The target is a TetR/AcrR family transcriptional regulator from Providencia.

Target sequence: MKKLTKACWIKAGFDVLDTEGHTRFSSEHIARKLNVTRGSFYHHFKNREEYVRTLLECWELEYTQQMLALANSAHTLDDILKKYLDVASQKHPSREVAIRAWALNDPIVSEYQQRVDETRLAFVTQKLNRLFIPRHYTDMLSKLIHLCFIGGQMSGDRHNNQEFNQLILDALRLKARLFNF

Starting binder sequence: FEEILLAAMKGKSKAEKKALEFIGKVLAAASDKFFFGDDAPDDDSDEAQAAYLIKAGKKGYKKFLKKYKNDPDAQAISEDEFLAMIRPLIDAH

Backbone model:
């Protein structure tokens, strides 16, 4: 019999969030899916809060730091922003949706969601600071791109996020045509 | 960028302030096209951007003269003087 690890519990927790949402997230439900007792949970985690924080720290690392590094691997600013927006369509958008919904009523999850949103917004602002435009326009564009990222994760057309990503890129290109000097 | 532009305007003539204000708009539009335009280059380094912005400034001088065609003090600004206002803004940003 293969020994269960902390990583097995983290993966199972994410699988529940991805497929069933946060309302099904409990040590009892996850223990049944792993075919182990609830007592096995306490070998790895002191309580539910520790499990939730460990899971969300993994999410924050993978879906913020690692994803932003991947976006930075693109050559041009346009391609960096395109790759940043594509994150919503390529890497478990149901996980992002589940965590954001969970954050509405859970103060621990809300803490992590707010920090992730701030980190992502700061990334976009940093990239747009290369433009020679007033700060309030940089702030406005950063917020629009950030909201398009969120919208791409939560759109009712959840299987065709490329059209949504192209929308913000098209808007940036339209703006460039309007500044024709 | 606006703070850099305002600092550059300190002690300048009225005509020079008009030129700097116009340059600010040229650099904003040019930087936007440099990154997001239809022909945005594969090399978007700071050096490539600076070269692109100076080239845009050269085109902008003729438009500056046209906009202020009825302002003799603005018409007196030479192309060399106009272009010399651009580099410090790029370097400060």
């Amino acid at each position: 019999m293969k020994k269960l690890t902390k990583a097995c519990w983290i993966k199972a927790g994410f699988d529940v969030l991805d497929t069933e949402g946060h309302t099904r997230f409990s040590s009892e439900h996850i223990a049944r899916k792993l075919n182990v007792t609830r007592g096995s949970f306490y070998h790895h985690f002191k309580n539910r809060e520790e499990y939730v924080r460990t899971l969300l720290e993994c999410w924050e690392l993978e879906y913020t730091q690692q994803m932003l590094a991947l976006a930075n691997s693109a050559h041009t600013l346009d391609d960096i922003l395109k790759k940043y927006l594509d994150v919503a369509s390529q890497k478990h958008p149901s996980r992002e949706v589940a965590i954001r919904a969970w954050a509405l009523n859970d103060p621990i999850v809300s803490e992590y969601q707010q920090r992730v949103d701030e980190t992502r917004l700061a990334f976009v602002t940093q990239k747009l600071n290369r433009l020679f435009i007033p700060r309030h326009y940089t702030d406005m564009l950063s917020k629009l791109i950030h909201l398009c990222f969120i919208g791409g994760q939560m759109s009712g057309d959840r299987h065709n996020n490329q059209e949504f990503n192209q929308l913000i890129l098209d808007a940036l290109r339209l703006k460039a045509r309007l500044f024709n000097f | 960028f606006e703070e850099i532009l305002l600092a550059a305007m300190k002690g300048k003539s009225k005509a020079e302030k008009k030129a700097l204000e116009f340059i600010g708009k040229v650099l904003a539009a040019a930087s936007d096209k440099f990154f997001f335009g239809d022909d945005a280059p594969d090399d978007d380094s700071d050096e490539a951007q600076a070269a692109y912005l100076i080239k845009a400034g050269k085109k902008g001088y003729k438009k500056f003269l046209k906009k202020y065609k009825n302002d003799p003090d603005a018409q007196a600004i030479s192309e060399d003087e106009f272009l010399a206002m651009i580099r410090p803004l790029i370097d400060a940003h």

All structures and binding effects described here are predicted by computation, and none has been measured in a laboratory.

What happens when the starting binder, the first parent sequence, receives Ala29Arg + Lys63Arg?

The prediction is essentially unchanged, and the parent sequence stays. Ala29, in binder helix 2, lies against target Phe181, whereas arginine only grazes target Ala176. Lys63, in helix 3, touches Phe181 and hydrogen-bonds to its backbone, but its replacement finds no lasting partner. Binder Leu27 also loses target Phe132, and binder Asp32 loses a hydrogen bond to Ala176. These contacts seem dispensable in this setting.

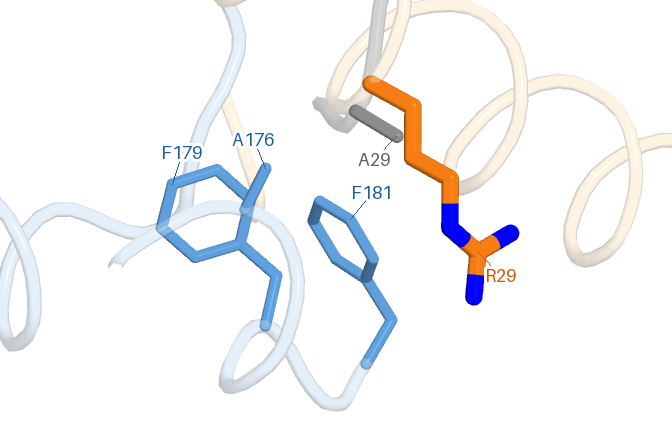
Ala29Arg is shown near target Ala176, Phe179 and Phe181, with the old side chain gray, the new one orange and target residues blue. In every panel, a dashed line is a polar contact in that particular model; the discussion ignores those that don't recur across predictions.

How does a candidate with Phe1Gln + Phe36Ile fare?

It suffers a large predicted loss and has no reliable placement on the target. In the parent sequence, Phe1 rests on target Phe132, while Phe36, in helix 2, sits among target Leu77, Asp78, Leu81, Leu128, Leu131 and Leu172. Isoleucine may be too short to fill this leucine-rich pocket, although the removal of the ring at position 1 could also be responsible.

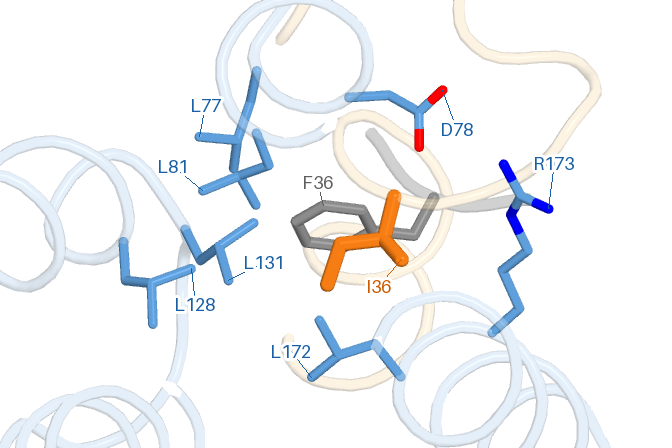
Phe36Ile is shown among target Leu77, Leu81, Leu128, Leu131 and Leu172.

What is the effect of Glu2Tyr + Lys33Asp?

A large loss is predicted, and the binding arrangement becomes uncertain. Glu2, in binder helix 1, normally touches target Pro134 and hydrogen-bonds to the backbone of Arg135. Lys33, in helix 2, touches target Ala176 and hydrogen-bonds to Asn180. Tyrosine replaces an acid with a bulky ring, while aspartate shortens the lysine's reach and reverses its charge, so either could disrupt these polar contacts.

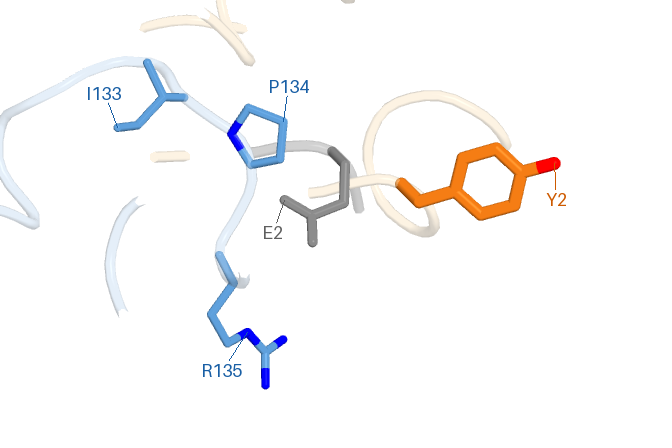
Glu2Tyr, laid onto the parent sequence's pose, is shown beside target Ile133, Pro134 and Arg135.

What follows from Phe36Val + Asp42Leu?

The result is a large predicted loss, with no dependable model of the complex. Asp42, in a binder loop, only brushes target His75 and Thr76, whereas Phe36 fills the leucine pocket. Valine is smaller still than isoleucine, so an underfilled pocket is the likelier explanation, though leucine might also disturb the loop.

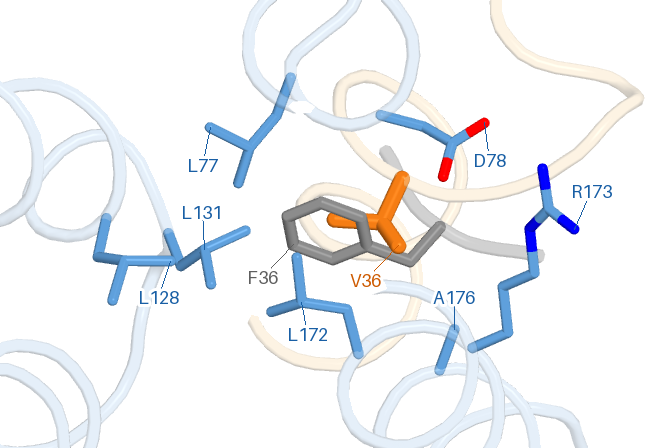
Phe36Val is shown with target Leu77, Leu128, Leu131 and Leu172.

Where does Leu27Ile + His93Glu leave the design?

This candidate shows a large predicted loss and cannot be positioned with confidence. Leu27, in helix 2, and His93, at the binder's C-terminus, both lean on target Phe132 in the parent sequence. The histidine also hydrogen-bonds to the backbone of target Asn129 and Leu131. Glutamate has no ring and, when charged, cannot donate a hydrogen bond from its side chain, which may matter more than the altered branching at position 27.

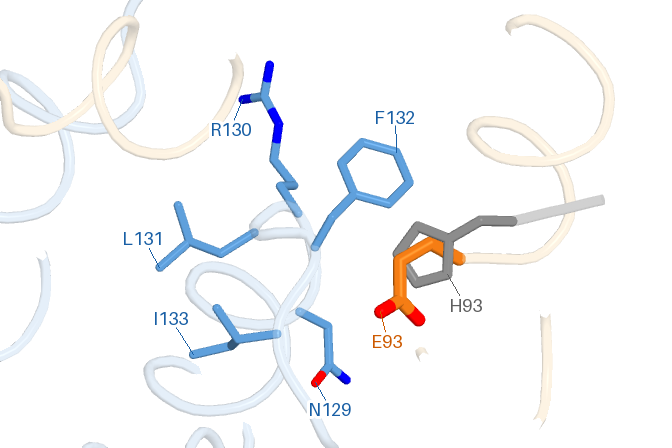
His93Glu is shown beside target Asn129, Leu131 and Phe132.

What do the helix 2 substitutions Ala28Val + Asp32Glu do?

They bring a predicted loss, milder than the large ones, and leave the pose in doubt. Binder Ala28 lies against target Ile133. Binder Asp32 forms a salt bridge with target Lys175, touches Ala176 and hydrogen-bonds to its backbone. Valine may crowd Ile133, or the longer glutamate may put its charge in a less suitable spot.

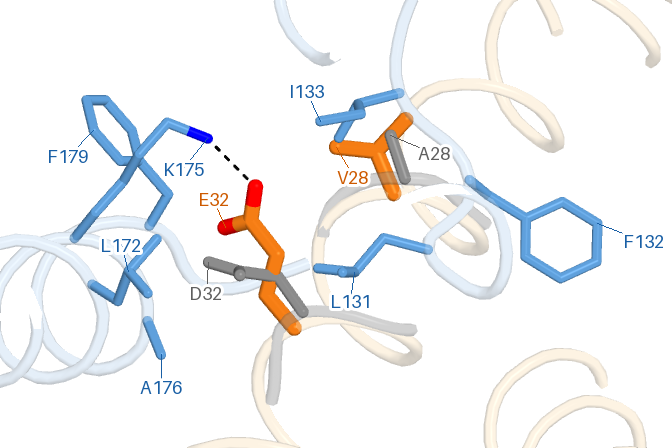
Ala28Val + Asp32Glu is shown near target Ile133, Lys175 and Ala176.

How does Phe1Tyr + Phe35Val compare with the parent sequence?

The predicted loss is large, and no trustworthy pose emerges. Binder Phe35, in helix 2, covers target Leu77, Arg130 and Leu131. Tyrosine at position 1 retains a ring that could still meet target Phe132, so suspicion falls mainly on valine, which offers far less surface and is less at home in a helix.

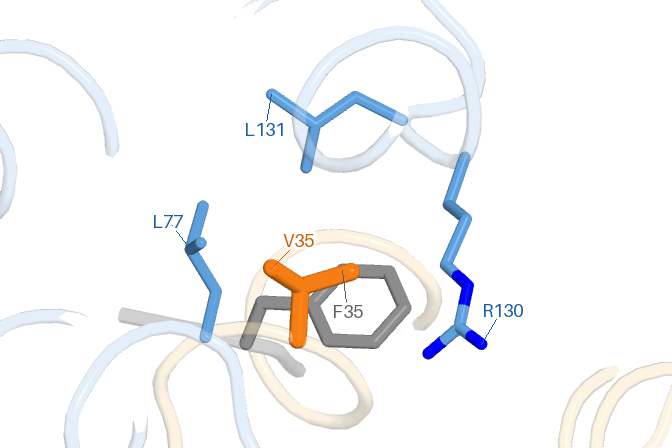
Phe35Val is shown with target Leu77, Arg130 and Leu131.

What comes of Phe35Tyr + Asp44Pro?

A clear loss is predicted, with the binder's placement unresolved. In the parent sequence, loop residue Asp44 touches target Thr76, hydrogen-bonds to the backbone of Leu77, and holds Arg130 through both a salt bridge and its own backbone. Proline removes the charge and constrains the loop. Tyrosine keeps the ring at position 35 but adds a hydroxyl near target leucines, so both substitutions could contribute.

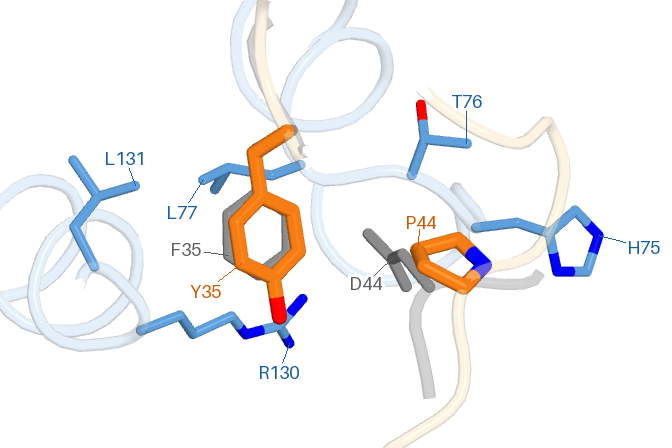
Phe35Tyr + Asp44Pro is shown near target Thr76, Leu77, Arg130 and Leu131.

What is the outcome of Ser31Tyr + Phe35Ile?

It is a large predicted loss, and the model does not settle on a credible complex. Ser31, in binder helix 2, nestles against target Leu131 and Phe132 and hydrogen-bonds to the latter's backbone. Tyrosine probably cannot fit so close to the target's main chain, while isoleucine gives up the broad ring that covers Leu77, Arg130 and Leu131.

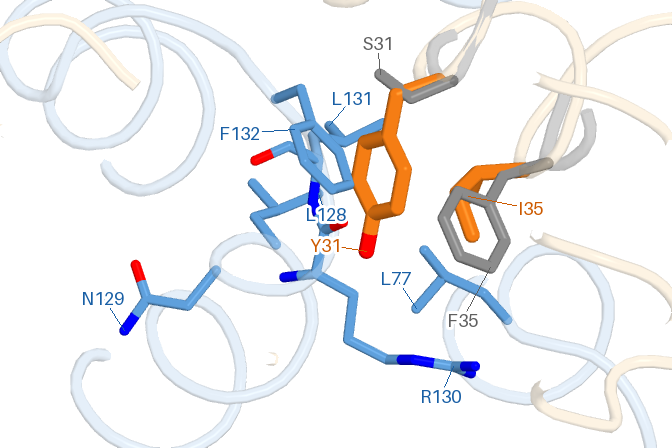
Ser31Tyr + Phe35Ile, laid onto the parent sequence's pose, is shown near target Leu77, Arg130, Leu131 and Phe132.

How does the binder respond to Asp32Trp + Asp38Gln?

A large gain is predicted, and this candidate becomes the parent sequence. Where Asp32 paired with target Lys175, tryptophan spreads across target Leu131, Ile133, Leu141, Leu172, Lys175, Ala176 and Phe179, and hydrogen-bonds to the backbone of Leu172. In the binder loop, Gln38 only grazes target Arg177, with which Asp38 formed a salt bridge. Binder Glu3 also loses its salt bridge to target Arg135, and binder Lys25 leaves Phe181.

The likely lesson is that burying a large ring in this hydrophobic hollow, with a partner for its NH group, outweighs several charge pairs. Tryptophan is not tested alone, however, so the gain belongs to both substitutions together.

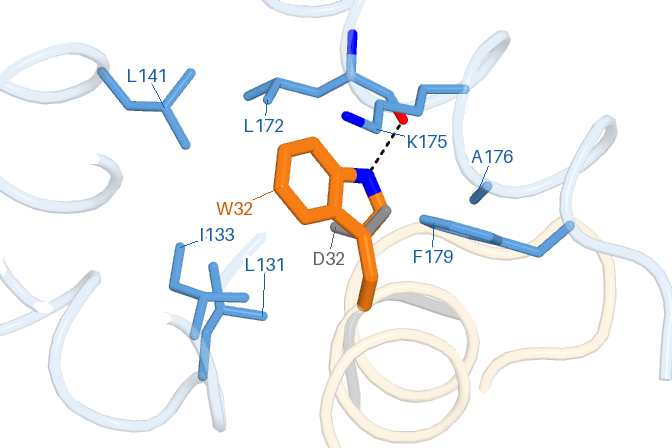
Asp32Trp is shown among target Leu131, Ile133, Leu141, Leu172, Lys175, Ala176 and Phe179.

With Trp32 and Gln38 in place, what does Ala29Ile + Phe36Tyr do?

It produces a large predicted loss. Binder Ile29 touches target Phe179 and Phe181, just as alanine does in the parent sequence. Binder Tyr36 keeps target Leu77, Asp78 and Leu172, but loses Leu81 and Leu131 and meets Arg173 instead. The hydroxyl may prevent the ring from seating fully among the leucines, though a cost from isoleucine cannot be excluded.

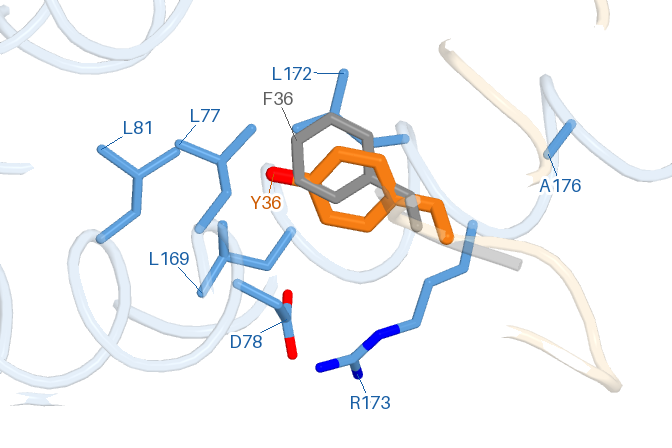
Phe36Tyr is shown with target Leu77, Asp78, Leu81, Leu172 and Arg173.

What results from Ala29Ile + Ser31Val?

This pair gives a large predicted loss and no convincing placement. Valine lacks the hydroxyl of binder Ser31, which hydrogen-bonds to the backbone of target Phe132, and adds bulk at a close approach. Since isoleucine can reach target Phe179 and Phe181 in the preceding candidate, position 31 is the stronger suspect, but Ile29 is common to both losses.

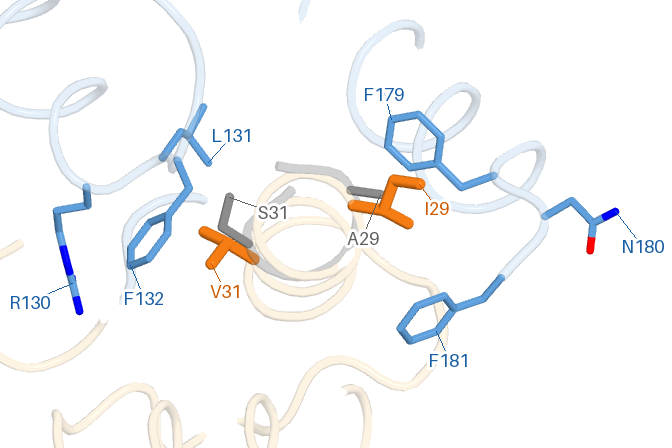
Ala29Ile + Ser31Val is shown near target Leu131, Phe132, Phe179 and Phe181.

How does a candidate carrying Ala29Val + Gln49Leu fare?

It makes a clear predicted gain, and both substitutions enter the parent sequence. Binder Val29 meets the same target rings as alanine, Phe179 and Phe181, perhaps more snugly. In helix 3, Leu49 gives up the hydrogen bond from Gln49 to the backbone of target Arg130 and only skims Arg130 and Phe132. Binder Lys33 gains contact with Phe179, while Trp32 loses Leu131. Better packing around Phe179 is plausible, but the contacts do not establish which substitution helps.

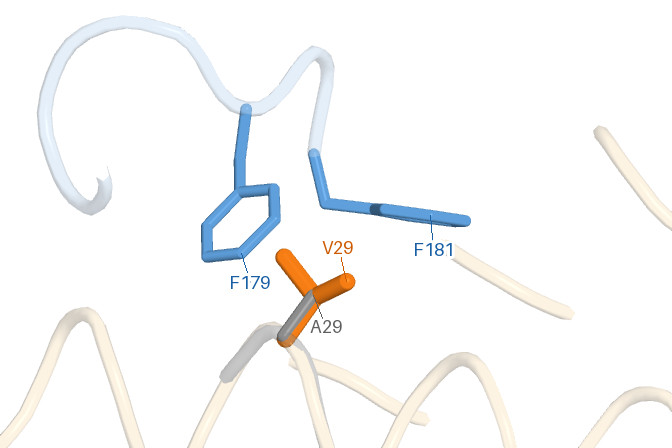
Ala29Val is shown against target Phe179 and Phe181.

What happens with Glu2Lys + Asp46Tyr?

The predicted loss is large. Binder Lys2 keeps neither the glutamate's contact with target Pro134 nor its hydrogen bond to the Arg135 backbone. In helix 3, Tyr46 forfeits the salt bridge from Asp46 to target Arg130 and finds no stable alternative. Binder Asp44 also loses its backbone hydrogen bond to Arg130, and Trp32 no longer packs against Leu172. Both substitutions remove an acid near a target arginine, suggesting that complementary charge matters here.

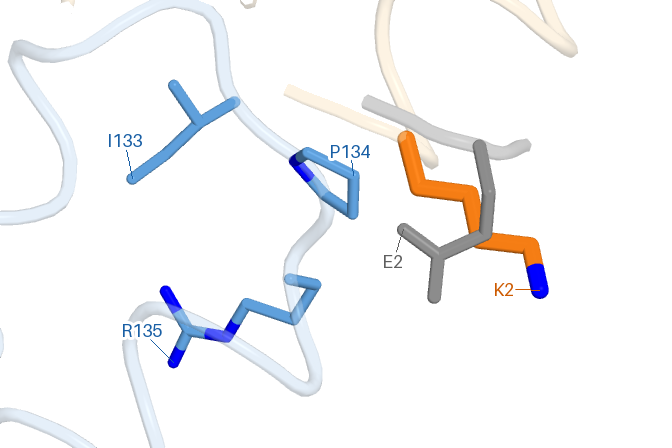
Glu2Lys is shown beside target Ile133, Pro134 and Arg135.

What is the effect of Asp44Glu + Leu49Asp?

A large loss is predicted, so the parent sequence is retained. Binder Glu44 touches target His75 and Thr76 but lacks the aspartate's bonds to Leu77 and Arg130. Binder Asp49 forms a salt bridge with Arg130, which leucine only skimmed, yet Asp46 loses its own. Binder Lys33 picks up target Ala176. Arg130 appears to need precisely placed acids, since a new partner does not compensate for the disrupted network.

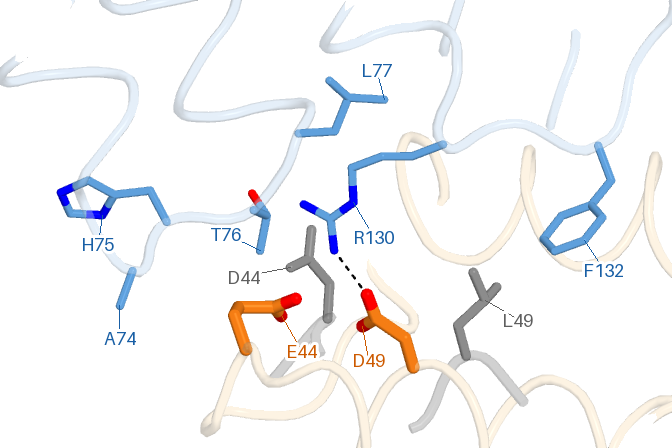
Asp44Glu + Leu49Asp is shown near target His75, Thr76, Leu77 and Arg130.

The best design overall carries Ala29Val + Asp32Trp + Asp38Gln + Gln49Leu. It represents a large predicted gain over the start, and its interface is modelled with confidence.

Final binder sequence: FEEILLAAMKGKSKAEKKALEFIGKVLAVASWKFFFGQDAPDDDSDEALAAYLIKAGKKGYKKFLKKYKNDPDAQAISEDEFLAMIRPLIDAH

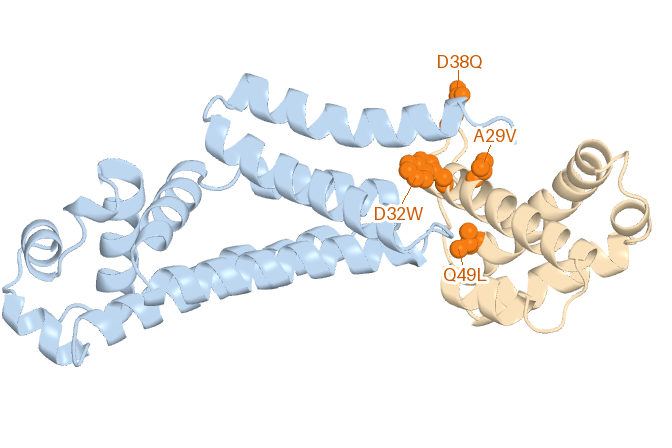
The final complex is shown with the target pale blue, the binder pale orange and the side chains that differ from the start as orange spheres.

The predictions favor a hydrophobic face on binder helix 2. Trp32 fills the hollow lined by target Ile133, Leu141, Leu172 and Phe179, Phe36 occupies the pocket around Leu77, Leu81, Leu131 and Leu172, and Phe35 covers Leu77, Arg130 and Leu131. Beside them, a modest valine at position 29 suits target Phe179 and Phe181, and a small hydrogen-bonding serine at position 31 suits the Phe132 backbone.

Around this core, the predictions favor aspartates at binder positions 44 and 46 for target Arg130, Glu2 near Arg135, Lys33 toward the target's C-terminus, and His93 against the backbone of Asn129 and Leu131. Binder Phe1, Leu27 and Leu53 flank target Phe132, while the original salt bridges to Lys175 and Arg177 appear expendable.

Because every candidate pairs its substitutions, the case against any single one is an inference. With that caution, the predictions argue against shrinking Phe35 or Phe36 or adding a hydroxyl to either, enlarging Ser31, and removing or repositioning the acids that hold target Arg130.